Designing a minibinder against a DUF1553 domain-containing protein from Planctomycetota

Target sequence: MLLPGLSPNSSRVIQLPRPTGEPITLTMQPLSLGFHRRLRSRGFVAPQAPRKVARDSAGKPLRDESGLAIMTSDLGDTDYLNEVDLYHQRVAVFAIVESLQSDPHIRFTTSAPCTKELSAWIRYADALFDEMEAAGLTAGDLALLSNWTCRLSNLIESDLQKATTNFSSVAPAAPT

Starting binder sequence: MSEEERRKDEIYRQLLKVFFKLFSLFSELQLAIENGDSPEKIEEIRRKMREAEREIRELEAKL

Predicted structure:
């Protein structure tokens, strides 16, 4: 496919600031079109909230016209919320690691499983996260990596709108 | 760790959760498009993504 402005080498150099010393320089790339399909093939799906009986303000069960209890999703369930957090973390680990594949210096010691078993892929994602934390990446570092992964992959709508509105240049007014 | 550094660390931890959610929503959006899901389902996922973007902006403003 040939498209003016499209380049197969769309990597970007980014920096992770250090409180002391020189910034860490990384090369990142956008997520491939096949990223989400590979996640689904490994069985990574959003958790479902547990069901509970819907109740009125007095705590009385709500019922339909047939007298059956009306069920609702328990979106505040603590175990469900923890499963959601872990699901999101594992997806993000795969996204960040894929976006770093163009960097010539980054080496992960955690190896991808040879199987399609979901449990093996969960352990792999969790081990990758632990490896990044043990290497000294902070919450701020991961937030920056996540931000750039989203921006390079055109996942942030406001960035696209800013690009559309910034055709007219105006000199910056703030001191530097 | 100073109080200011602790405050920023908490904001970054919250940002991290929102970015993680945004990645997951993007994956769900791409799957919904591939499956030919209804425009209503696709718009609901996009609405959640816009809410996540808004939350990111609000958290970044606190830094």
């Amino acid at each position: 496919m040939l498209l003016p402005g499209l380049s197969p080498n769309s990597s970007r150099v980014i920096q992770l600031p250090r409180p002391t010393g020189e910034p860490i320089t990384l090369t990142m790339q956008p997520l491939s079109l096949g990223f989400h399909r590979r996640l689904r093939s490994r069985g990574f799906v959003a958790p479902q909230a547990p069901r509970k009986v819907a109740r009125d303000s007095a705590g009385k069960p709500l019922r339909d016209e047939s007298g059956l209890a009306i069920m609702t999703s328990d979106l505040g369930d603590t175990d469900y919320l923890n499963e959601v957090d872990l699901y999101h973390q594992r997806v993000a680990v795969f996204a960040i690691v894929e976006s770093l594949q163009s960097d010539p210096h980054i080496r992960f010691t955690t190896s991808a499983p040879c199987t399609k078993e979901l449990s093996a892929w969960i352990r792999y994602a969790d081990a990758l996260f632990d490896e990044m934390e043990a290497a000294g990446l902070t919450a701020g570092d991961l937030a920056l990596l996540s931000n750039w992964t989203c921006r390079l992959s055109n996942l942030i709508e406001s960035d696209l709108q800013k690009a559309t509105t910034n055709f007219s240049s105006v000199a910056p007014a703030a001191p530097t | 760790m100073s109080e200011e550094e602790r405050r920023k660390d908490e904001i970054y931890r919250q940002l991290l959760k929102v970015f993680f959610k945004l990645f997951s929503l993007f994956s769900e959006l791409q799957l919904a498009i591939e499956n030919g899901d209804s425009p209503e389902k696709i718009e609901e996922i996009r609405r959640k993504m816009r809410e996540a973007e808004r939350e990111i902006r609000e958290l970044e403003a606190k830094l």

All structures and outcomes here are computed predictions, and none has been confirmed by experiment.

1. What happens with Glu34→Asn, in the binder's first helix, where the glutamate forms a salt bridge with target Arg37? The modelled interaction gets weaker than in the reference, the best design so far, which here is the starting binder. Asn34 makes no steady target contact, probably because it is shorter and lacks the charge that attracts arginine.

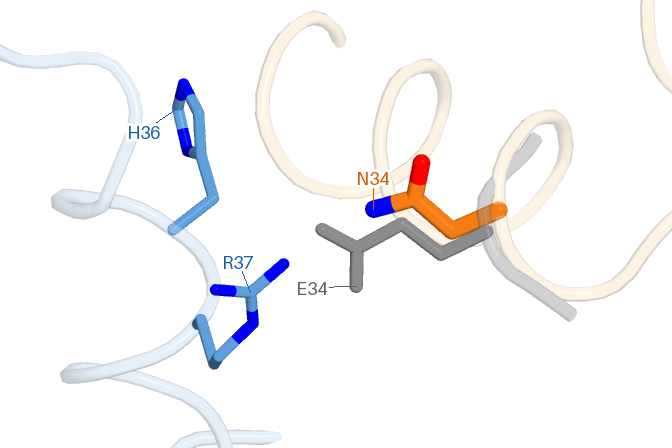
Glu34→Asn beside target His36 and Arg37, with the old side chain in gray, the new one in orange and target residues in blue. Here and below, any dashes link polar atoms that lie close in one sampled model; the text follows the consensus of the predictions, so the two can differ.

2. How does the binder fare with Tyr12→Asn and Glu53→Lys? Tyr12 rests on target Ala139 and Gly140, while Glu53, in the second helix, lies against target Ile156 and Glu157 and hydrogen-bonds to the backbone of Glu157 and Ser158. The pair is computed to be highly favorable and becomes the reference. Asn12 keeps the tyrosine's partners, and Lys53 touches Ile156 and bonds to the backbone of target Leu155. Binder Glu34 also gains a salt bridge with target Arg40. Removing a negative charge beside Glu157 may help, but neither replacement is tested alone.

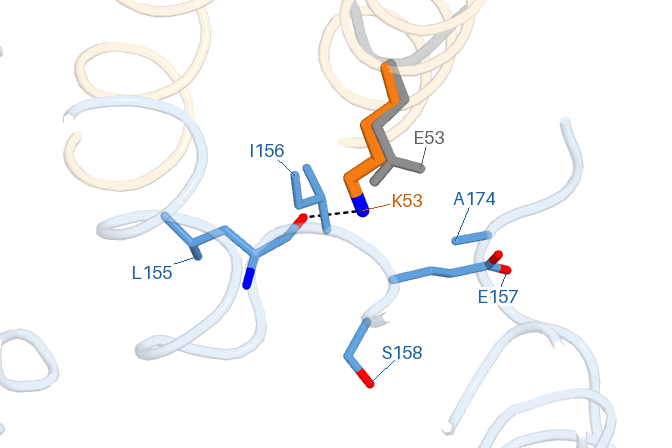
Glu53→Lys with target Leu155, Ile156, Glu157 and Ser158.

3. What does Phe20→Asp do, given that this first-helix ring packs against target His88, Gln89, Ala92 and Phe129? It is predicted to destabilize the complex greatly. Asp20 reaches only His88 and Ala92. A small, charged group is probably a poor substitute for a broad ring beside the nonpolar Ala92 and Phe129.

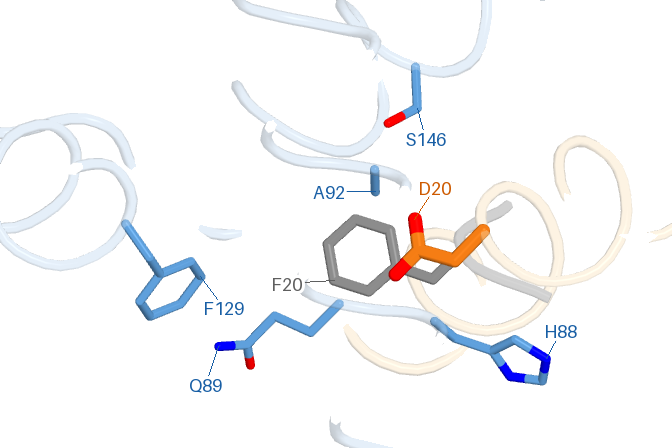
Phe20→Asp with target His88, Gln89, Ala92 and Phe129.

4. What about Phe23→His with Arg50→Phe? Binder Phe23 sits among target Ala92, Ala95, Ser146, Thr149 and Cys150, whereas Arg50, in the second helix, has no steady partner on the target. The combination is expected to hurt. His23 hydrogen-bonds to Thr149 but loses Ser146, and Phe50 stays out of contact. The pocket may prefer a nonpolar ring, although the replacement at 50 could also matter.

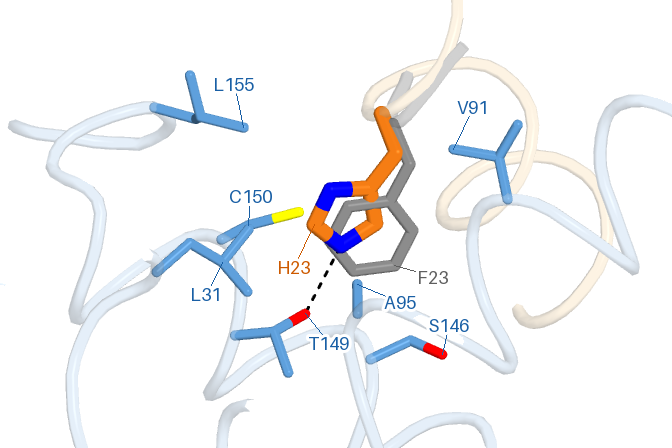
Phe23→His with target Ala95, Ser146, Thr149 and Cys150.

5. Does Lys17→Leu matter, when the binder's lysine only brushes target Asp85? The modelled interaction gets weaker. Leu17 finds no steady contact, and binder Asn12 loses target Ala139. The lysine forms a salt bridge with Asp85 in the starting model, so even a loose attraction between these charges may be useful.

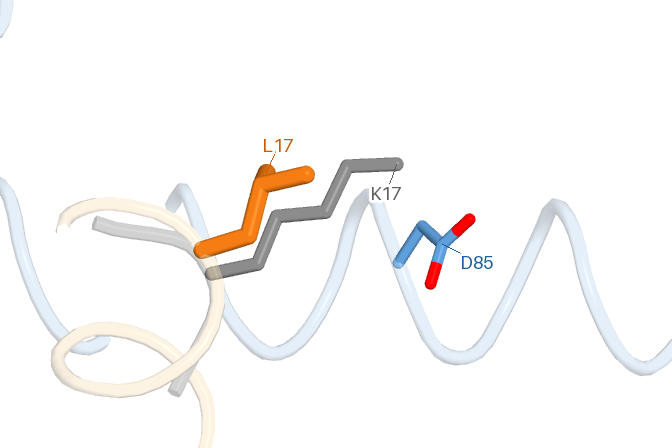
Lys17→Leu with target Asp85.

6. What follows from Asp9→Phe and Arg57→Phe, one in each binder helix? Asp9 grazes target Ala139, and Arg57 has no regular contact. This mutant is computed to be highly unfavorable. It cannot be placed reliably on the target, so there are no contacts to explain the result or to single out either replacement.

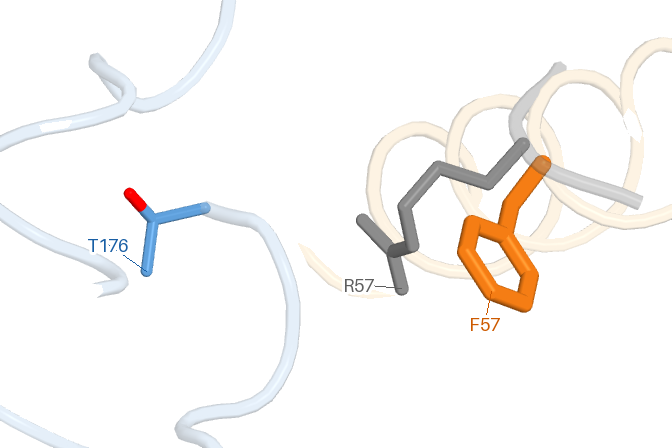
Arg57→Phe with target Thr176.

7. How do Lys21→Thr and Phe23→Met work together? Binder Lys21 leans on target His88, and Phe23 fills the pocket between target Ala92, Ala95, Ser146, Thr149 and Cys150. The modelled interaction gets much weaker. Thr21 still touches His88, but Met23 no longer reaches Ala95. A flexible chain may fill the pocket less well than a flat ring, though the threonine may share the blame.

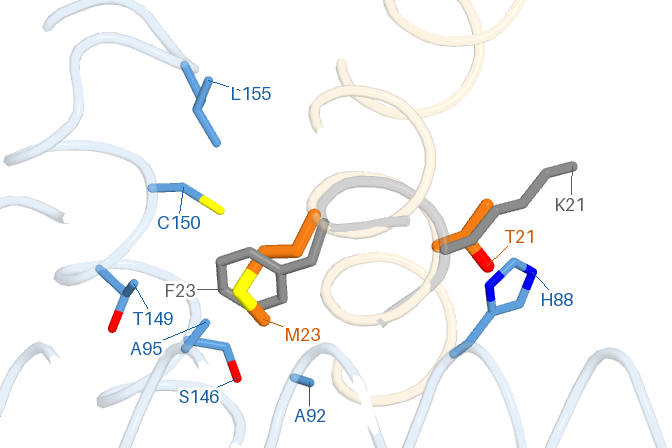
Phe23→Met and Lys21→Thr with target His88, Ala92, Ala95, Ser146, Thr149 and Cys150.

8. What if the binder takes two amides, Phe23→Asn and Glu34→Gln? Phe23 occupies the same pocket, and Glu34 pairs with target Arg37 and Arg40. The two are expected to hurt badly. The binder shifts, and Asn23 hydrogen-bonds to target Ser146 and Thr149 while losing Ala95. Gln34 only skims target Leu33 and Arg37. The new hydrogen bonds apparently cannot make up for losing both the ring and the salt bridges.

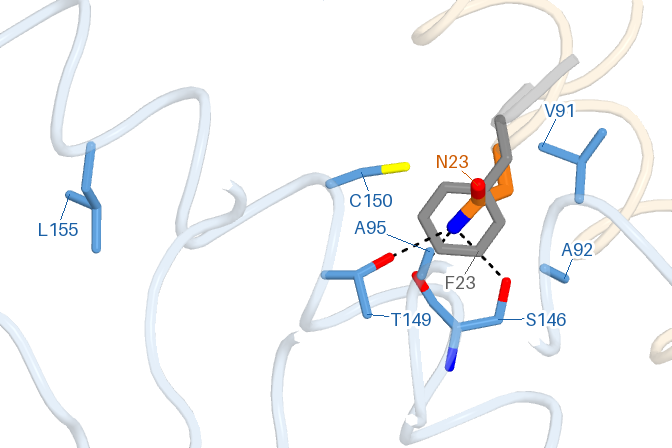
Phe23→Asn with target Ala92, Ala95, Ser146, Thr149 and Cys150.

9. Where do Phe23→Leu and Glu28→Ala lead, replacing the binder's pocket ring and a glutamate that rests on Ala46 in a target loop? They are predicted to destabilize the complex. Leu23 keeps most of the ring's partners but not target Ser146, and Ala28 has no steady contact. Nonpolar character alone may not be enough at 23, but the lost contact at 28 could also account for the drop.

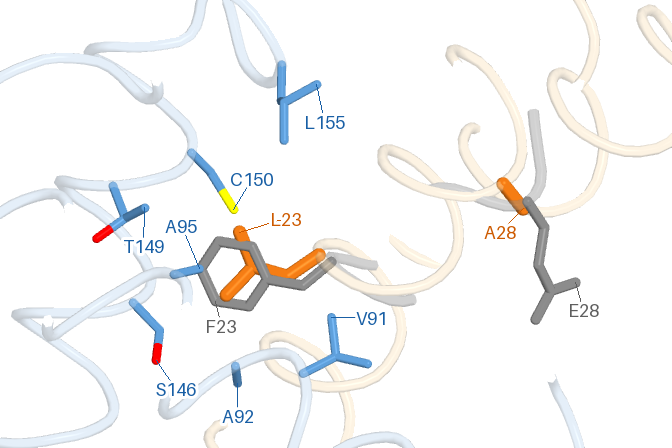
The Phe23→Leu and Glu28→Ala mutant near target Ala92, Ala95, Ser146, Thr149 and Cys150.

10. What is the effect of Glu60→Ile, near the end of the binder's second helix, where the glutamate hydrogen-bonds to target Asn147? It is computed to be strongly unfavorable. The binder moves, Ile60 settles against target Ala163, Thr164 and Phe167, and binder Lys53 leaves target Ile156 for Glu157 and Leu160. Isoleucine cannot make the side-chain hydrogen bond, and its new packing seems to come at the cost of a better arrangement.

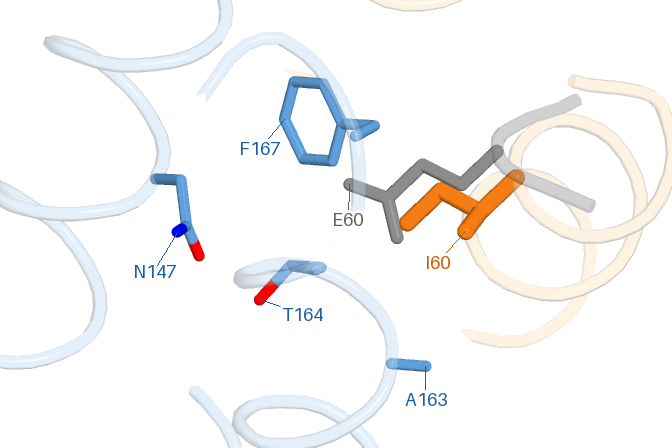
Glu60→Ile with target Asn147, Ala163, Thr164 and Phe167.

11. How does the first helix respond to Glu28→Pro, at the position touching target Ala46? The modelled interaction gets far weaker. Pro28 has no steady contact, and binder Gln30 loses target His36. Proline lacks the backbone NH that a helix needs, so it probably distorts this stretch as well as giving up Ala46.

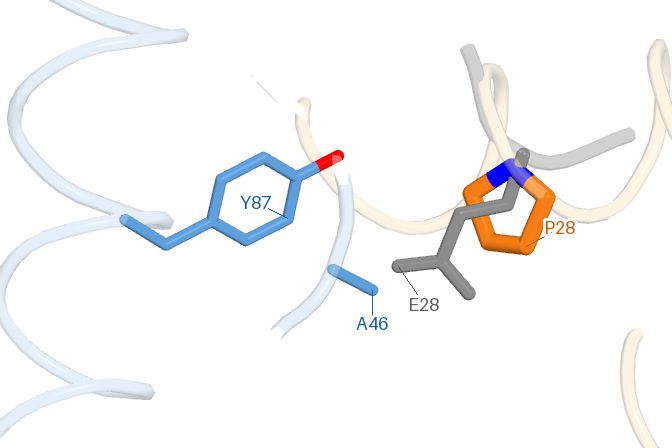
Glu28→Pro with target Ala46 and Tyr87.

12. What comes of Phe19→Ser with Arg50→Met? Binder Phe19 lies along a target helix, across Ala143, Ser146, Asn147 and Cys150, while Arg50 has no steady contact. The mutant is predicted to destabilize the complex severely. Ser19 keeps Ala143 and makes hydrogen bonds with Ser146 and Asn147, and Met50 just reaches target Glu157. The binder shifts, and its Phe23 loses target Ala92 and Ser146. This suggests that the ring at 19 helps seat its neighbor, though the methionine's part is unknown.

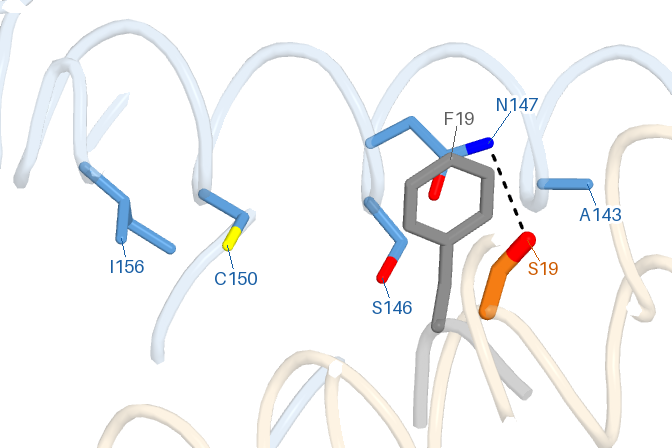
Phe19→Ser with target Ala143, Ser146, Asn147 and Cys150.

13. And Phe20→Ala with Glu28→Gln? The binder's ring covers target His88, Gln89, Ala92 and Phe129, and its glutamate touches target Ala46. These replacements are expected to hurt. Ala20 retains only His88, and Gln28 makes no steady contact. Lost packing at 20 is a likely contributor, as with aspartate, although alanine avoids putting a charge there.

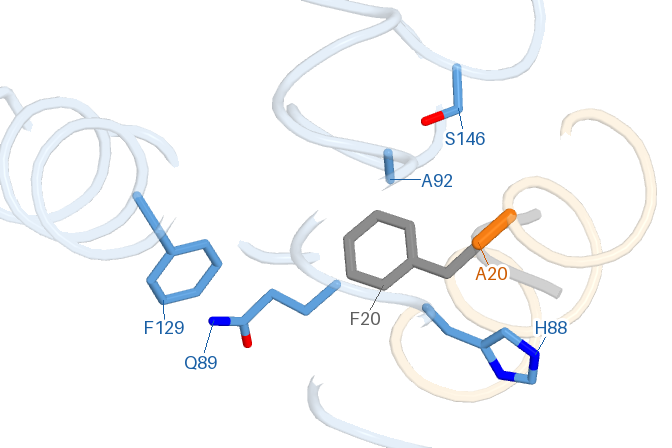
Phe20→Ala with target His88, Gln89, Ala92 and Phe129.

14. What results from Phe19→Ala and Leu31→Asp? Binder Phe19 spans the target helix from Ala143 to Cys150, and binder Leu31 packs against target Arg40. The outcome is computed to be very unfavorable. Asp31 gains a salt bridge with Arg40, but Ala19 loses target Asn147 and Cys150. The binder shifts and its Phe23 leaves target Ser146, as happens with serine at 19, which again points toward the missing ring.

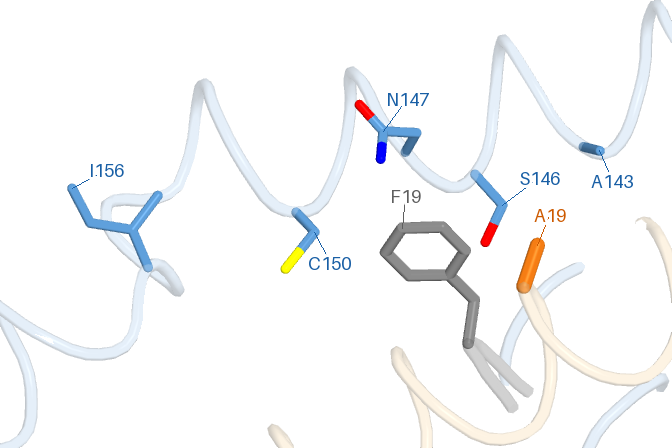
Phe19→Ala with target Ala143, Ser146, Asn147 and Cys150.

15. What about two nonpolar swaps, Leu16→Ile and Phe19→Ile? Binder Leu16 nestles against target Ala139, Leu142 and Ala143, one turn from the ring that covers Ala143, Ser146, Asn147 and Cys150. The modelled interaction gets much weaker. Ile16 keeps the same partners, but Ile19 loses Ala143 and Cys150, and binder Phe20 loses target Phe129. Isoleucine may be too short to span the patch at 19, and branching near the backbone could disturb either site.

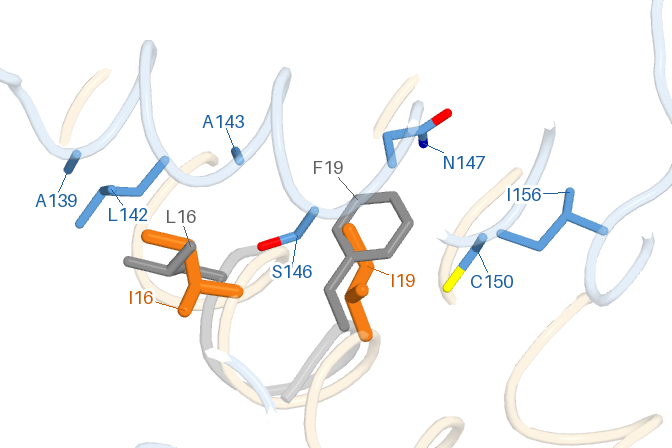
Phe19→Ile and Leu16→Ile with target Ala139, Leu142, Ala143, Ser146, Asn147 and Cys150.

16. How do Leu22→Lys and Leu31→Val fare? Binder Leu22 lightly touches target Cys150 and Ile156, and binder Leu31 rests on target Arg40. The modelled interaction is essentially unchanged, and the reference stays. Lys22 grazes target Asn147, while Val31 contacts target His36 and Arg40. The binder shifts, gaining some contacts and losing others, so these positions may be tolerant or the effects may cancel.

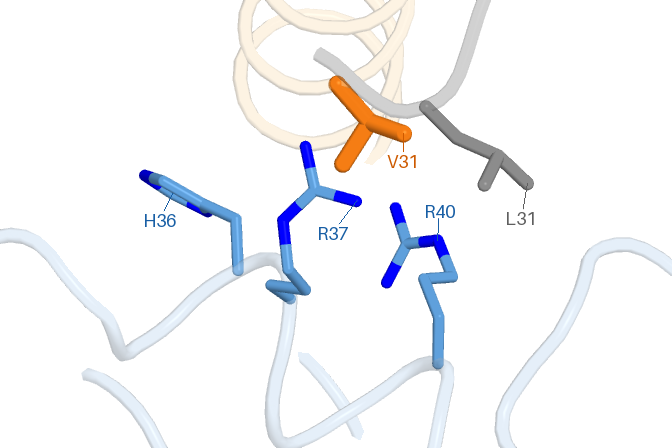
Leu31→Val with target His36, Arg37 and Arg40.

17. What happens with Phe20→Val and Glu34→Arg, where the binder's ring packs on the target patch around His88 and Phe129 and its glutamate bridges target Arg37 and Arg40? The pair is expected to hurt greatly. No dependable binding arrangement emerges. Lost packing and repulsion between arginines are both plausible causes, but no contacts are available to confirm them.

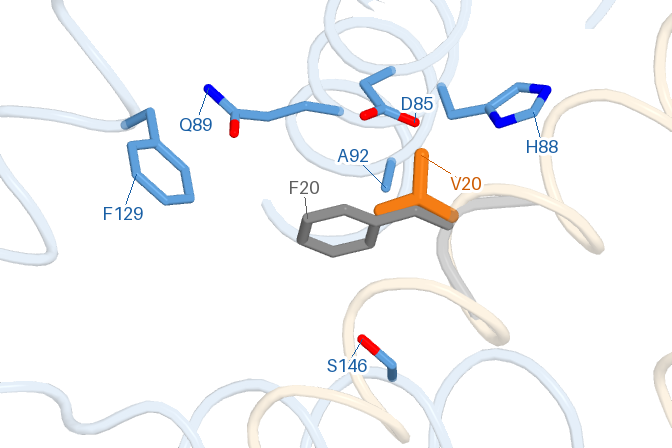
Phe20→Val, laid onto the reference pose, with target His88, Gln89, Ala92 and Phe129.

18. What does Ser24→Gly do, where the binder's serine presses on target Tyr87 and His88? It is predicted to stabilize the complex, and this mutant becomes the reference. Gly24 makes only light contact with Tyr87, His88 and target Val91. The contacts do not explain the gain, though removing the side chain may relieve crowding between the helices.

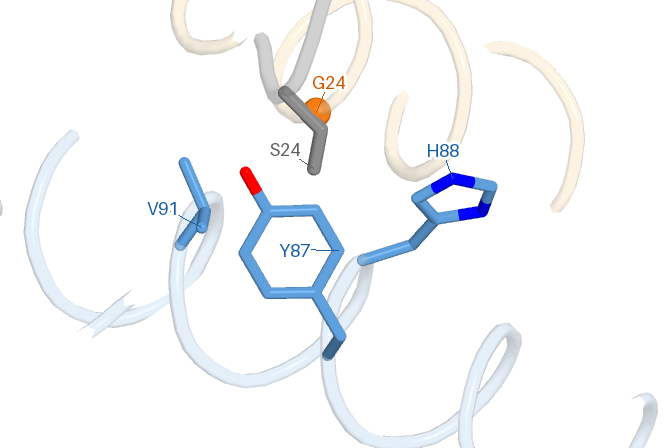
Ser24→Gly with target Tyr87, His88 and Val91.

19. What is the effect of Phe26→Trp and Ser27→His? Binder Phe26 packs against target His36 and Leu155, while Ser27 only grazes target His36, Leu39, Arg40, Tyr87 and Val91. The modelled interaction gets stronger, and both replacements are kept. Trp26 holds the old partners and adds the target's Leu31. His27 packs against His36, Leu39, Tyr87 and Val91, and hydrogen-bonds to His36 and the backbone of target Phe44. The larger rings probably fill unused space, though their separate contributions are unknown.

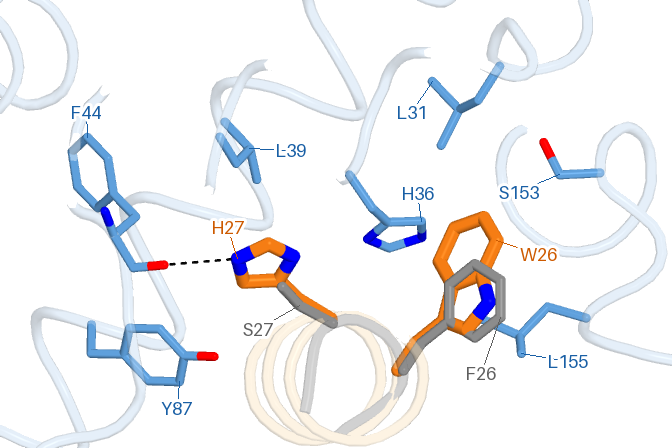
Ser27→His and Phe26→Trp with target Leu31, His36, Leu39, Phe44, Tyr87 and Leu155.

The best design overall carries Tyr12→Asn, Ser24→Gly, Phe26→Trp, Ser27→His and Glu53→Lys. Its interface is modelled with confidence, and its predicted interaction is far stronger than that of the starting binder.

Final binder sequence: MSEEERRKDEINRQLLKVFFKLFGLWHELQLAIENGDSPEKIEEIRRKMREAKREIRELEAKL

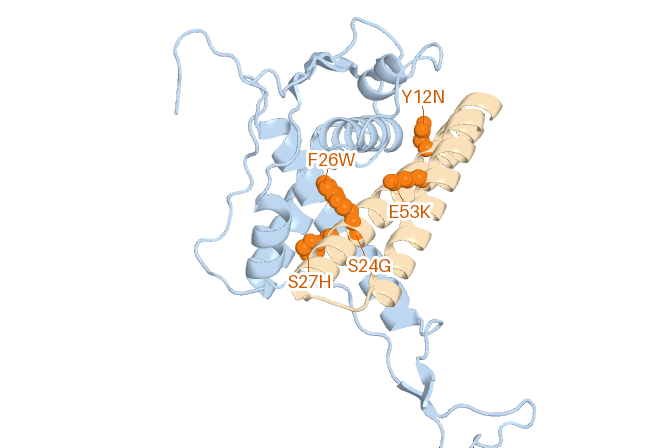
The whole final complex, with the target in pale blue, the binder in pale orange and side chains that differ from the start as orange spheres.

For this target, the predictions favor a helix centered on three phenylalanines. Binder Phe19 lies along the target helix from Ala143 to Cys150, Phe20 covers His88, Gln89, Ala92 and Phe129, and Phe23 fits between Ala92, Ala95, Ser146, Thr149 and Cys150. Every mutant replacing one of them is predicted to be worse, although only Phe20 is changed on its own. Further along, the models prefer glycine at binder position 24, facing target Tyr87, and the pair Trp26 and His27 around target His36.

Around this core, the predictions favor a positive Lys17 near target Asp85, a negative Glu34 beside target Arg37 and Arg40, and a hydrogen-bonding Glu60 at target Asn147. They also favor Asn12 together with Lys53, which bonds to the backbone of target Leu155. They argue against shrinking the central rings or trading them for polar groups, putting proline at binder position 28, and replacing those outer charges with uncharged side chains.